A binder for the pre-16S rRNA-processing nuclease YqgF from Hyphomicrobiales faces a chemically mixed surface. A helix and neighbouring strands present leucines, valines and a tryptophan among glutamines and positively charged side chains. The problem is to cover the greasy groups without burying polar ones that then have no partner.

The target sequence is: MIVIGLDIAKTTGWALYDTDRSISAIQAGVLKAVGEDFEDRSESLGRQFGLLLKQVGRPDLVAIETPLRTLPQGKRTTKMMGEKEIIVTSGGGTNAMISSNQLVGAISALCGWKALPRVCIPAATWRKAFLGFARHPGWERKDWKKAVREQCARERIVVTNDDMADAVGIAIAAKNTPEFKQIAYEQSRRAA

The starting design, a 63-residue minibinder, is: MSEKERKEFLIEIAKELLRETKDPDAVYDALLEQGLSEEEAKRVFEIAIKLSRGEKPEDDLNF

The two are predicted to dock like this:
């Protein structure tokens, strides 16, 4: 079966996994969404994903990391304005969450139009499948990225950045999903 | 994908990016992010520019 794994963001990692071949044969790359607003970037990613599908053909399954559904809590500071105490939140992921969900929506709509099966896989789930564990106390984002890159290297999977590496983990984790197993079962019945 | 097929794909990606952006240097940088060498990215970029202008590229993808 052919799986495309996607780590969807402004820079989207993709991984092409033929489950009948060694995981060392997985190929990976990136797509860069370009545009001044969210909608232009969604169109840009959709066009580039279409080019990828044209190049590699129809996958049996598209696997996507589940996007954030809630805002990450920004760093809170307290500031006095006159005698009134106000809470000032610095940072926060509103634009990142909107962008991520909108880009996933664009890819999901394209999958629907092309009748491509898709699955969403939470980060903890694909990390457990790819690394062997979903939690490591004290680890920050950079530690997870390093671990995923190191696992690609152990499996001799060629990646040149973190976005490609995450997409590989997502594609490999797809084999454990009910969606993948149902498609594999249906294909085995038609071949029999 | 074969290595030739991947270069053909990246040429098509670069053409699309050139249509979408006002900054051609960002397209070159995006090609480097694919893991191409500087020489490979330069050749892909040059071919994509020629194609986006309607010019006939060099026939040689062997780089």
């Amino acid at each position: 079966m052919i799986v495309i794994g996607l780590d969807i963001a402004k820079t989207t990692g993709w991984a092409l996994y033929d489950t009948d071949r060694s995981i060392s044969a997985i190929q990976a790359g990136v797509l860069k969404a370009v545009g001044e607003d969210f909608e232009d970037r969604s169109e840009s990613l959709g066009r580039q994903f279409g080019l990828l599908l044209k190049q590699v053909g129809r996958p049996d399954l598209v696997a996507i990391e589940t996007p954030l559904r809630t805002l990450p809590q920004g760093k809170r500071t307290t500031k006095m304005m006159g005698e009134k105490e106000i809470i000032v939140t610095s940072g926060g992921g509103t634009n990142a969450m909107i962008s991520s969900n909108q880009l996933v929506g664009a890819i999901s709509a394209l999958c629907g139009w092309k009748a491509l099966p898709r699955v969403c896989i939470p980060a903890a789930t694909w990390r457990k499948a790819f690394l062997g564990f979903a939690r490591h106390p004290g680890w920050e984002r950079k530690d997870w990225k390093k671990a995923v890159r190191e696992q690609c290297a152990r499996e001799r999977i060629v990646v040149t950045n973190d976005d490609m590496a995450d997409a590989v983990g997502i594609a490999i984790a797809a084999k454990n999903t009910p969606e993948f197993k149902q498609i594999a079962y249906e294909q085995s019945r038609r071949a029999a | 994908m074969s290595e030739k097929e991947r270069k053909e794909f990246l040429i098509e990606i670069a053409k699309e990016l050139l249509r979408e952006t006002k900054d051609p240097d960002a397209v070159y940088d995006a090609l480097l992010e694919q893991g191409l060498s500087e020489e490979e990215a330069k050749r892909v970029f040059e071919i994509a520019i020629k194609l986006s202008r309607g010019e006939k590229p060099e026939d040689d993808l062997n780089f």

All structures and effects described here are computed, and none has been confirmed by experiment. Each candidate is made from the best design so far and compared with it.

The first candidate is A30S, in the binder's second helix, where alanine only grazes target K32. Adding it should make no real difference to binding. Serine rests against K32, while binder E33 stops packing there, so one contact may simply replace another. The starting design stays.

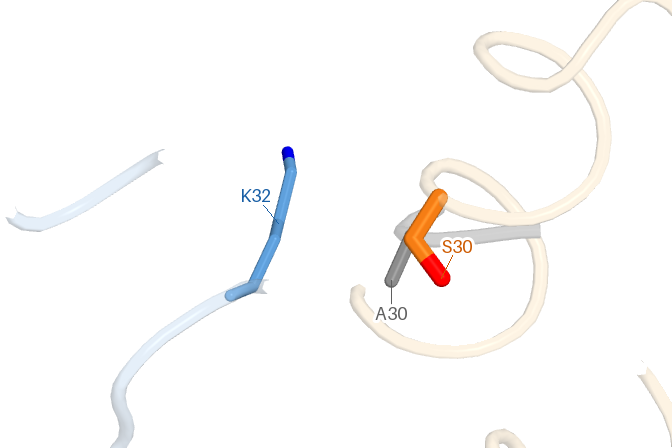
A30S beside target K32, with the old side chain in gray, the new one in orange and target residues in blue. Dashes in these pictures mark polar contacts in a single prediction; a bond that most other predictions lack is treated as absent in the text.

A30R puts a long, charged side chain in place of the same alanine next to target K32. Introduced into this binder, it is a large predicted setback. Arginine packs against the lysine, and binder E33 again loses that packing. Since serine is tolerated, the likely cause is repulsion between the positive charges, perhaps with crowding.

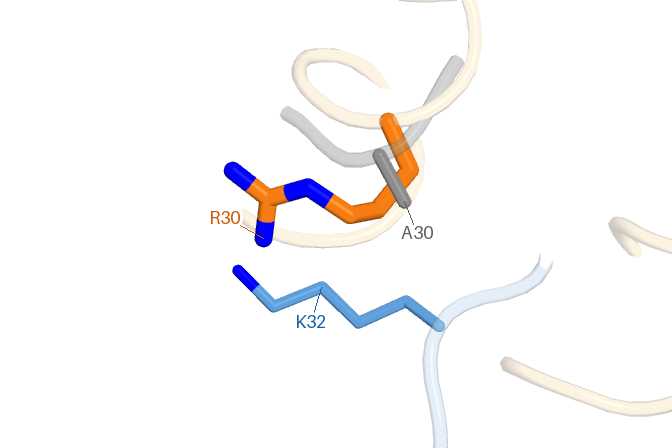
A30R beside target K32.

E20G removes a first-helix glutamate that lies against target V34 and S44 and hydrogen-bonds to the serine. It leaves an about equally good binder in the prediction. Glycine only brushes target V34 and G35, but nearby contacts shift, with binder T21 reaching V34, which may compensate. The substitution is not kept.

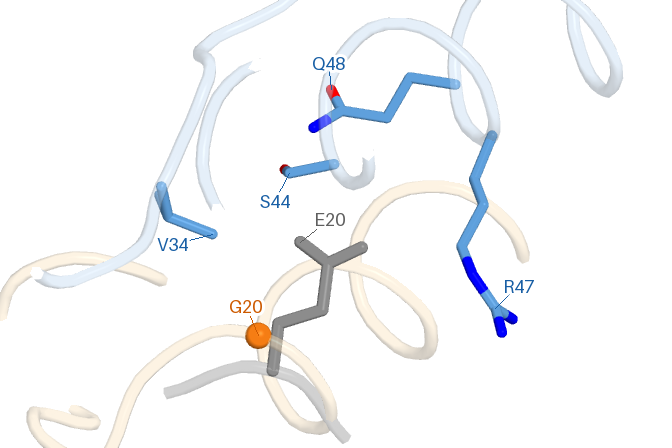
E20G with target V34, S44, R47 and Q48.

L17A shortens a first-helix leucine that has only light contact with target K32, V34 and Q48. The computed verdict is strongly detrimental. No reliable bound arrangement emerges. Such light contacts hardly explain this, though the leucine may support the binder's own fold.

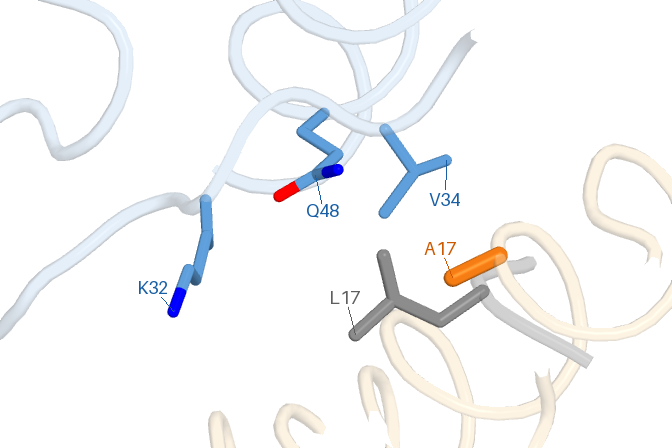
L17A with target K32, V34 and Q48.

Binder F9, also in the first helix, nestles among target W14, L51, L52 and Q55. As for F9Y, the binder is expected to end up binding much worse. Tyrosine keeps L52 and Q55 but loses W14 and L51. Its hydroxyl is plausibly hard to accommodate in this largely nonpolar pocket.

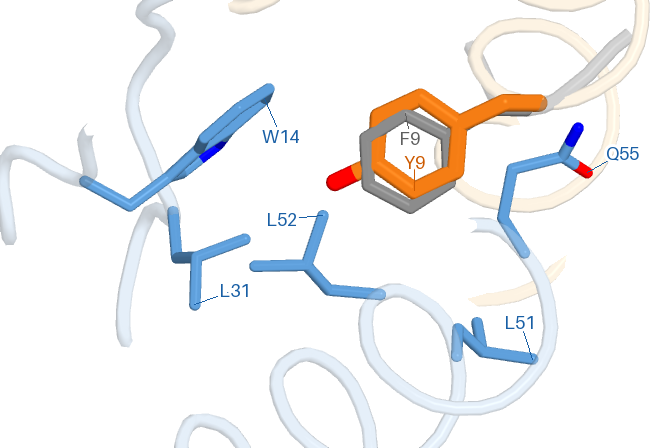
F9Y with target W14, L31, L51, L52 and Q55.

The next candidate combines A26L and A30S in the second helix, where A26 has no consistent target contact and A30 grazes target K32. This form is predicted to grip the target more tightly. Leucine reaches target V34, while serine stays in light contact with K32. Because A30S alone changes little, the gain probably comes from leucine covering the nonpolar valine. Both substitutions are carried forward as the best design so far.

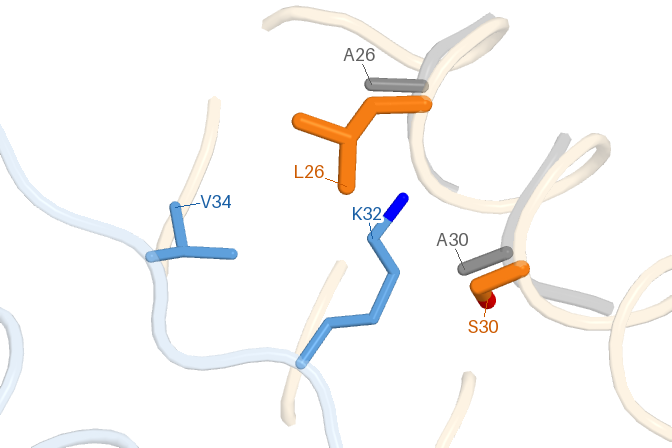
A26L and A30S with target K32 and V34.

E5A and I13V trim two first-helix residues: E5 makes a backbone hydrogen bond with target Q55, and I13 sits against target Q48 and L51. Adding the pair should make binding weaker. Alanine keeps the bond, but valine scarcely reaches its partners, and binder M1 and Q34 lose packing on target V56 and V30, respectively. Looser packing is a reasonable explanation, though neither substitution can be singled out.

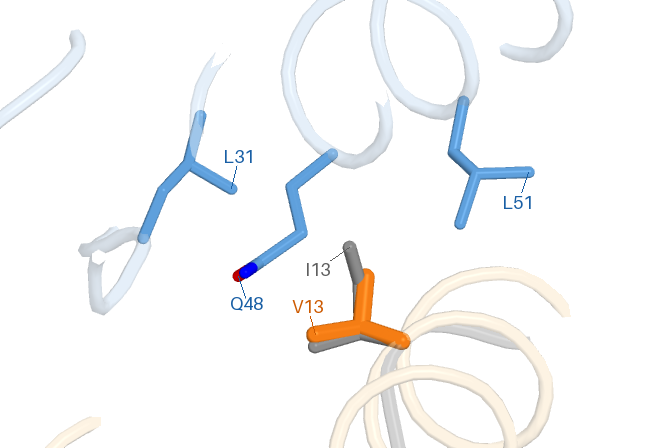
I13V with target L31, Q48 and L51.

E5R with F9Y alters the residue bonded to target Q55 and the ring in the pocket by target W14. Introduced together, they are a major setback for predicted binding. Arginine adds a hydrogen bond to the Q55 backbone, and this time tyrosine retains the phenylalanine's partners. The contacts do not explain the loss, but it agrees with the earlier result for F9Y alone.

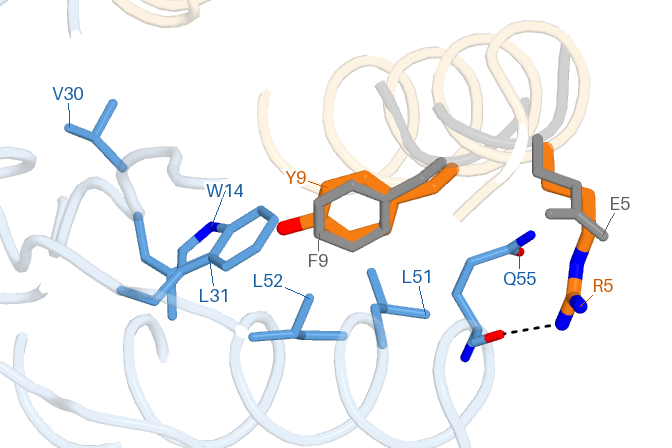
F9Y and E5R with target W14, L51, L52 and Q55.

Next come L17N and E33W. Binder L17 now packs against target V34, while second-helix E33 forms a salt bridge with target K32 and backbone hydrogen bonds with the target's T160 and N161 loop. The pair leaves a much weaker binder in the model, with no dependable placement on the target. Losing either the nonpolar side chain or the charge pair could be responsible.

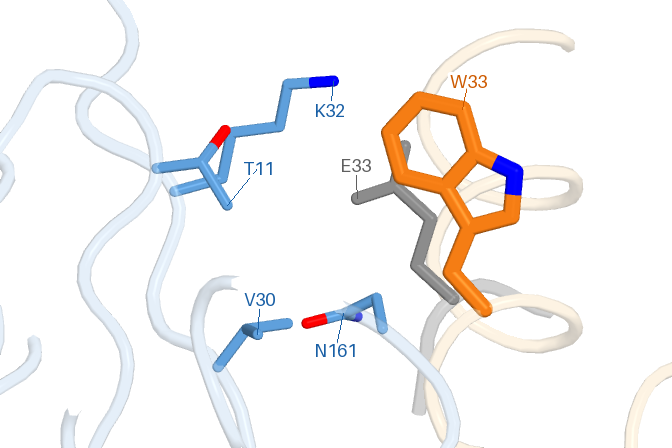
E33W with target T11, V30, K32 and N161.

F9W enlarges the ring that sits among target W14, L51, L52 and Q55. The predicted verdict is heavily detrimental. Tryptophan gains target L31 but gives up L51. Taken with tyrosine, this suggests that the pocket has little tolerance for a larger or more polar ring.

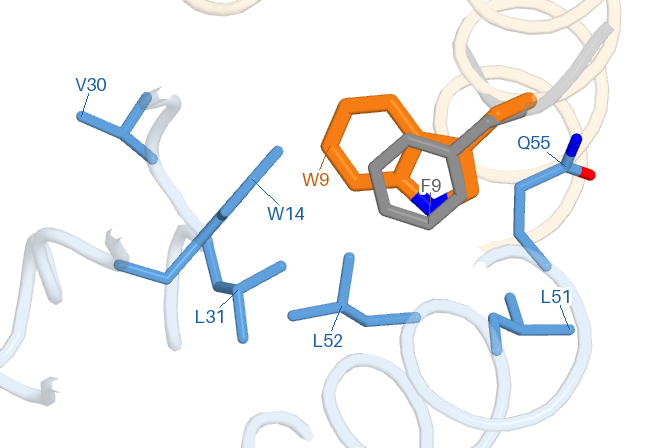
F9W with target W14, L31, L51, L52 and Q55.

F9L changes that same pocket residue, and Q34F replaces a second-helix glutamine that rests on target V30 and hydrogen-bonds to its backbone. With these two, the binder is expected to bind far worse. Leucine misses target W14, and phenylalanine touches target V30 and K32 but cannot make the hydrogen bond. Binder I13 also loses its packing, and binder E33 comes close to the like charge of target D163. Either substitution could cause the decline.

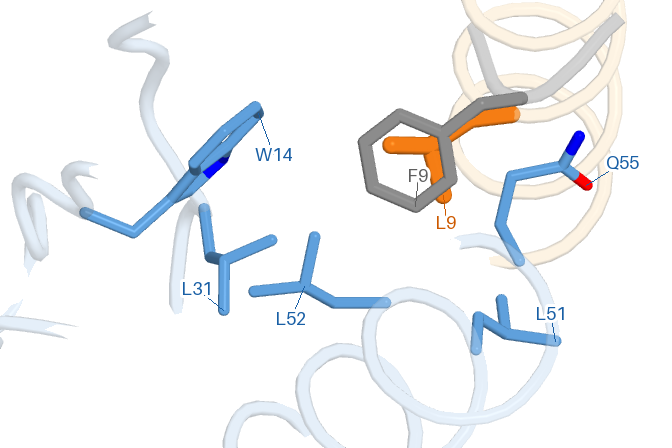
F9L with target W14, L31, L51, L52 and Q55.

M1Q is paired with Q34Y. The binder's terminal M1 lies against target W14, Q55 and V56 and makes a backbone hydrogen bond with target Q27, while binder Q34 bonds to target V30. This form is modelled to grip much less tightly. No trustworthy complex results, so we can only suspect the added polarity at position 1, the bulk at position 34, or both.

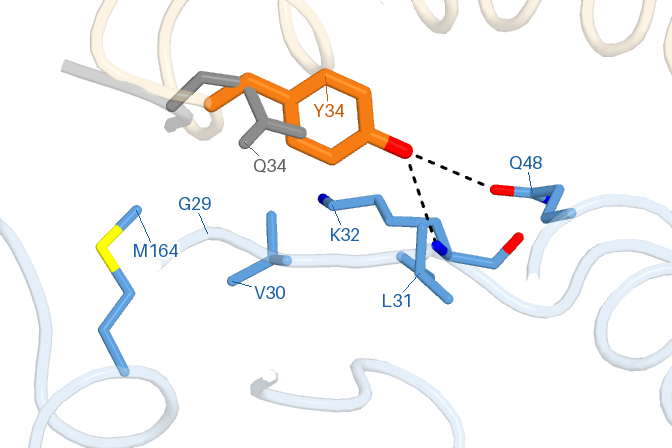
Q34Y with target G29, V30, L31, K32, Q48 and M164.

E5Y places an aromatic ring on the residue that makes a backbone hydrogen bond with target Q55. Adding it should make binding much weaker. The bond survives, but binder M1 loses target W14 and V56. The ring may disturb the seating of the binder's N-terminus.

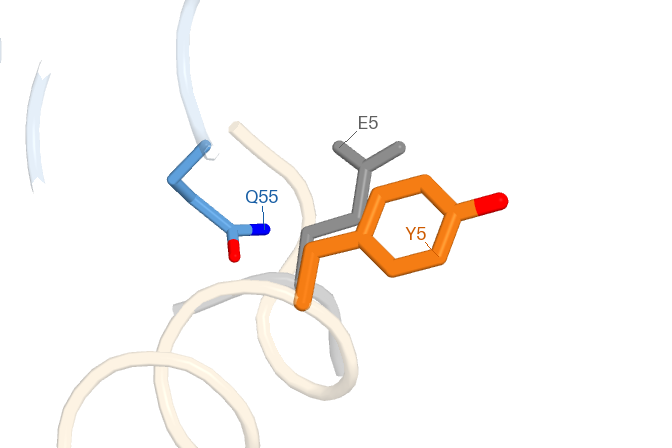
E5Y beside target Q55.

M1L exchanges the methionine lying on target W14, Q55 and V56 for a branched side chain. Introduced alone, it is a predicted setback. Leucine keeps Q55, V56 and the backbone bond with target Q27, but not W14. Methionine's longer, flexible chain probably reaches the tryptophan more easily.

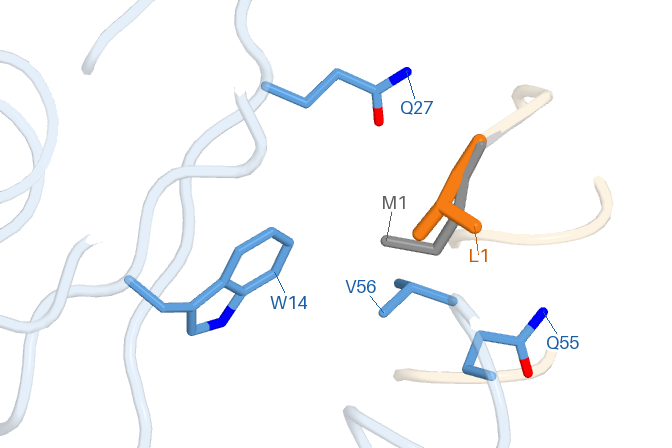
M1L with target W14, Q27, Q55 and V56.

I13Y and E16K both face the target helix, where binder I13 packs against Q48 and L51, and binder E16 against R47 and L51. They leave the binder far weaker by prediction, and its position on the target becomes uncertain. Tyrosine may be too bulky, and lysine may repel R47, but their effects cannot be separated.

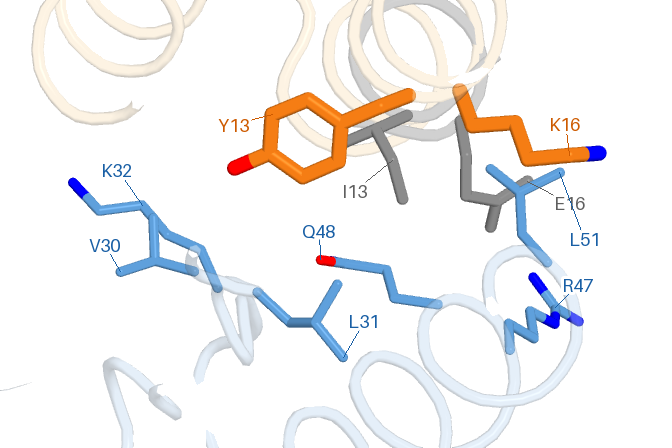
I13Y and E16K with target K32, R47, Q48 and L51.

L17K and R19K put lysines in place of the leucine on target V34 and an arginine that lies against the similarly charged target R47. The computed verdict is severely detrimental, and no convincing bound structure is found. R19K preserves charge, and every candidate lacking L17 fares badly, so suspicion falls on L17K without being proven.

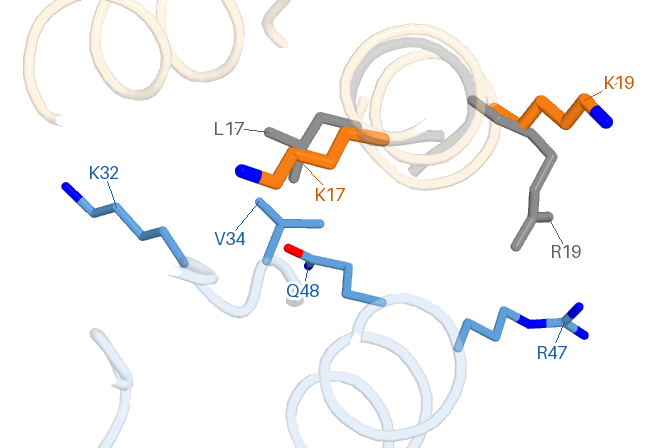
L17K and R19K with target K32, V34, R47 and Q48.

Q34N shortens the binder glutamine that rests on target V30 and bonds to its backbone. Here the binder is predicted to end up binding better. Asparagine keeps the hydrogen bond, although the packing on V30 goes, as does the bond between binder E5 and target Q55. The contacts offer no clear reason, but a shorter amide may make the same bond with less loss of freedom. Q34N joins the best design so far.

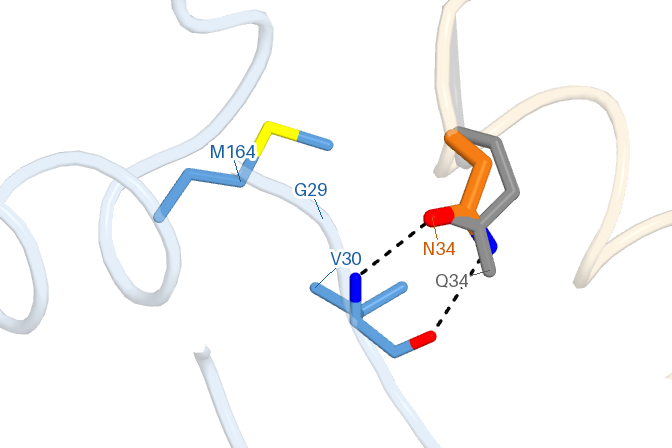
Q34N with target G29, V30 and M164.

R6Q and E16D alter two first-helix residues: R6 hydrogen-bonds to the backbone of target A28, and E16 packs against target R47 and L51. This form is expected to grip less tightly. Glutamine makes no lasting contact, and aspartate trades packing for a salt bridge with R47. Binder E20 also pairs with R47, abandoning target S44, and the E5 bond returns. The new salt bridges apparently fail to repay what the two substitutions give up, and neither is kept.

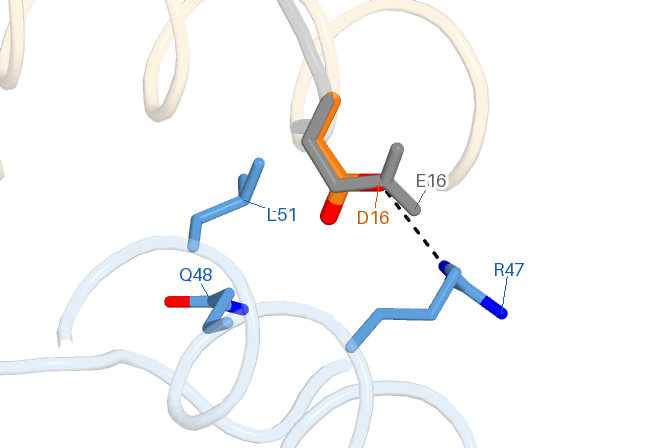
E16D with target R47, Q48 and L51.

The best design overall carries A26L, A30S and Q34N, and is predicted to bind far better than the start, with a confidently modelled interface.

Its sequence is: MSEKERKEFLIEIAKELLRETKDPDLVYDSLLENGLSEEEAKRVFEIAIKLSRGEKPEDDLNF

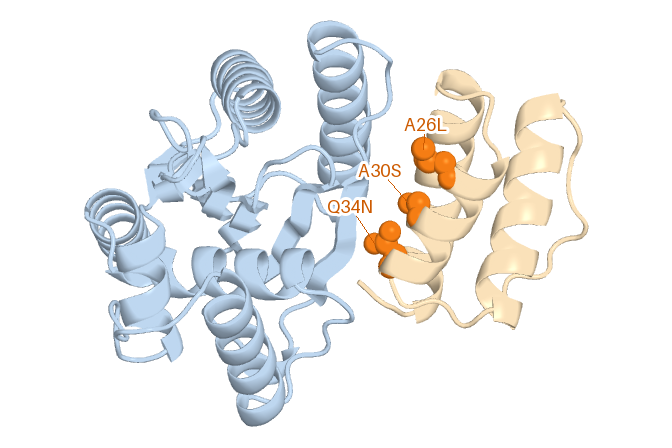
The final complex, with the target in pale blue, the binder in pale orange and the side chains that differ from the start as orange spheres.

For this target, the predictions favor a closely fitted nonpolar core: binder F9 among target W14, L51 and L52, binder M1 reaching W14, and leucines at binder positions 17 and 26 covering target V34. Binder I13 against target Q48 and L51 also seems worth keeping, although it is only changed in pairs.

Around that core, they favor a short amide at binder position 34 for the backbone of target V30, and a small residue at position 30. With less direct evidence, they support keeping binder R6 for the backbone of target A28, and binder E16 and E33 beside target R47 and K32. Binder E20 appears dispensable. They disfavor a positive charge at position 30, tyrosine at position 5, larger or more polar rings at position 9, and small or polar replacements for L17.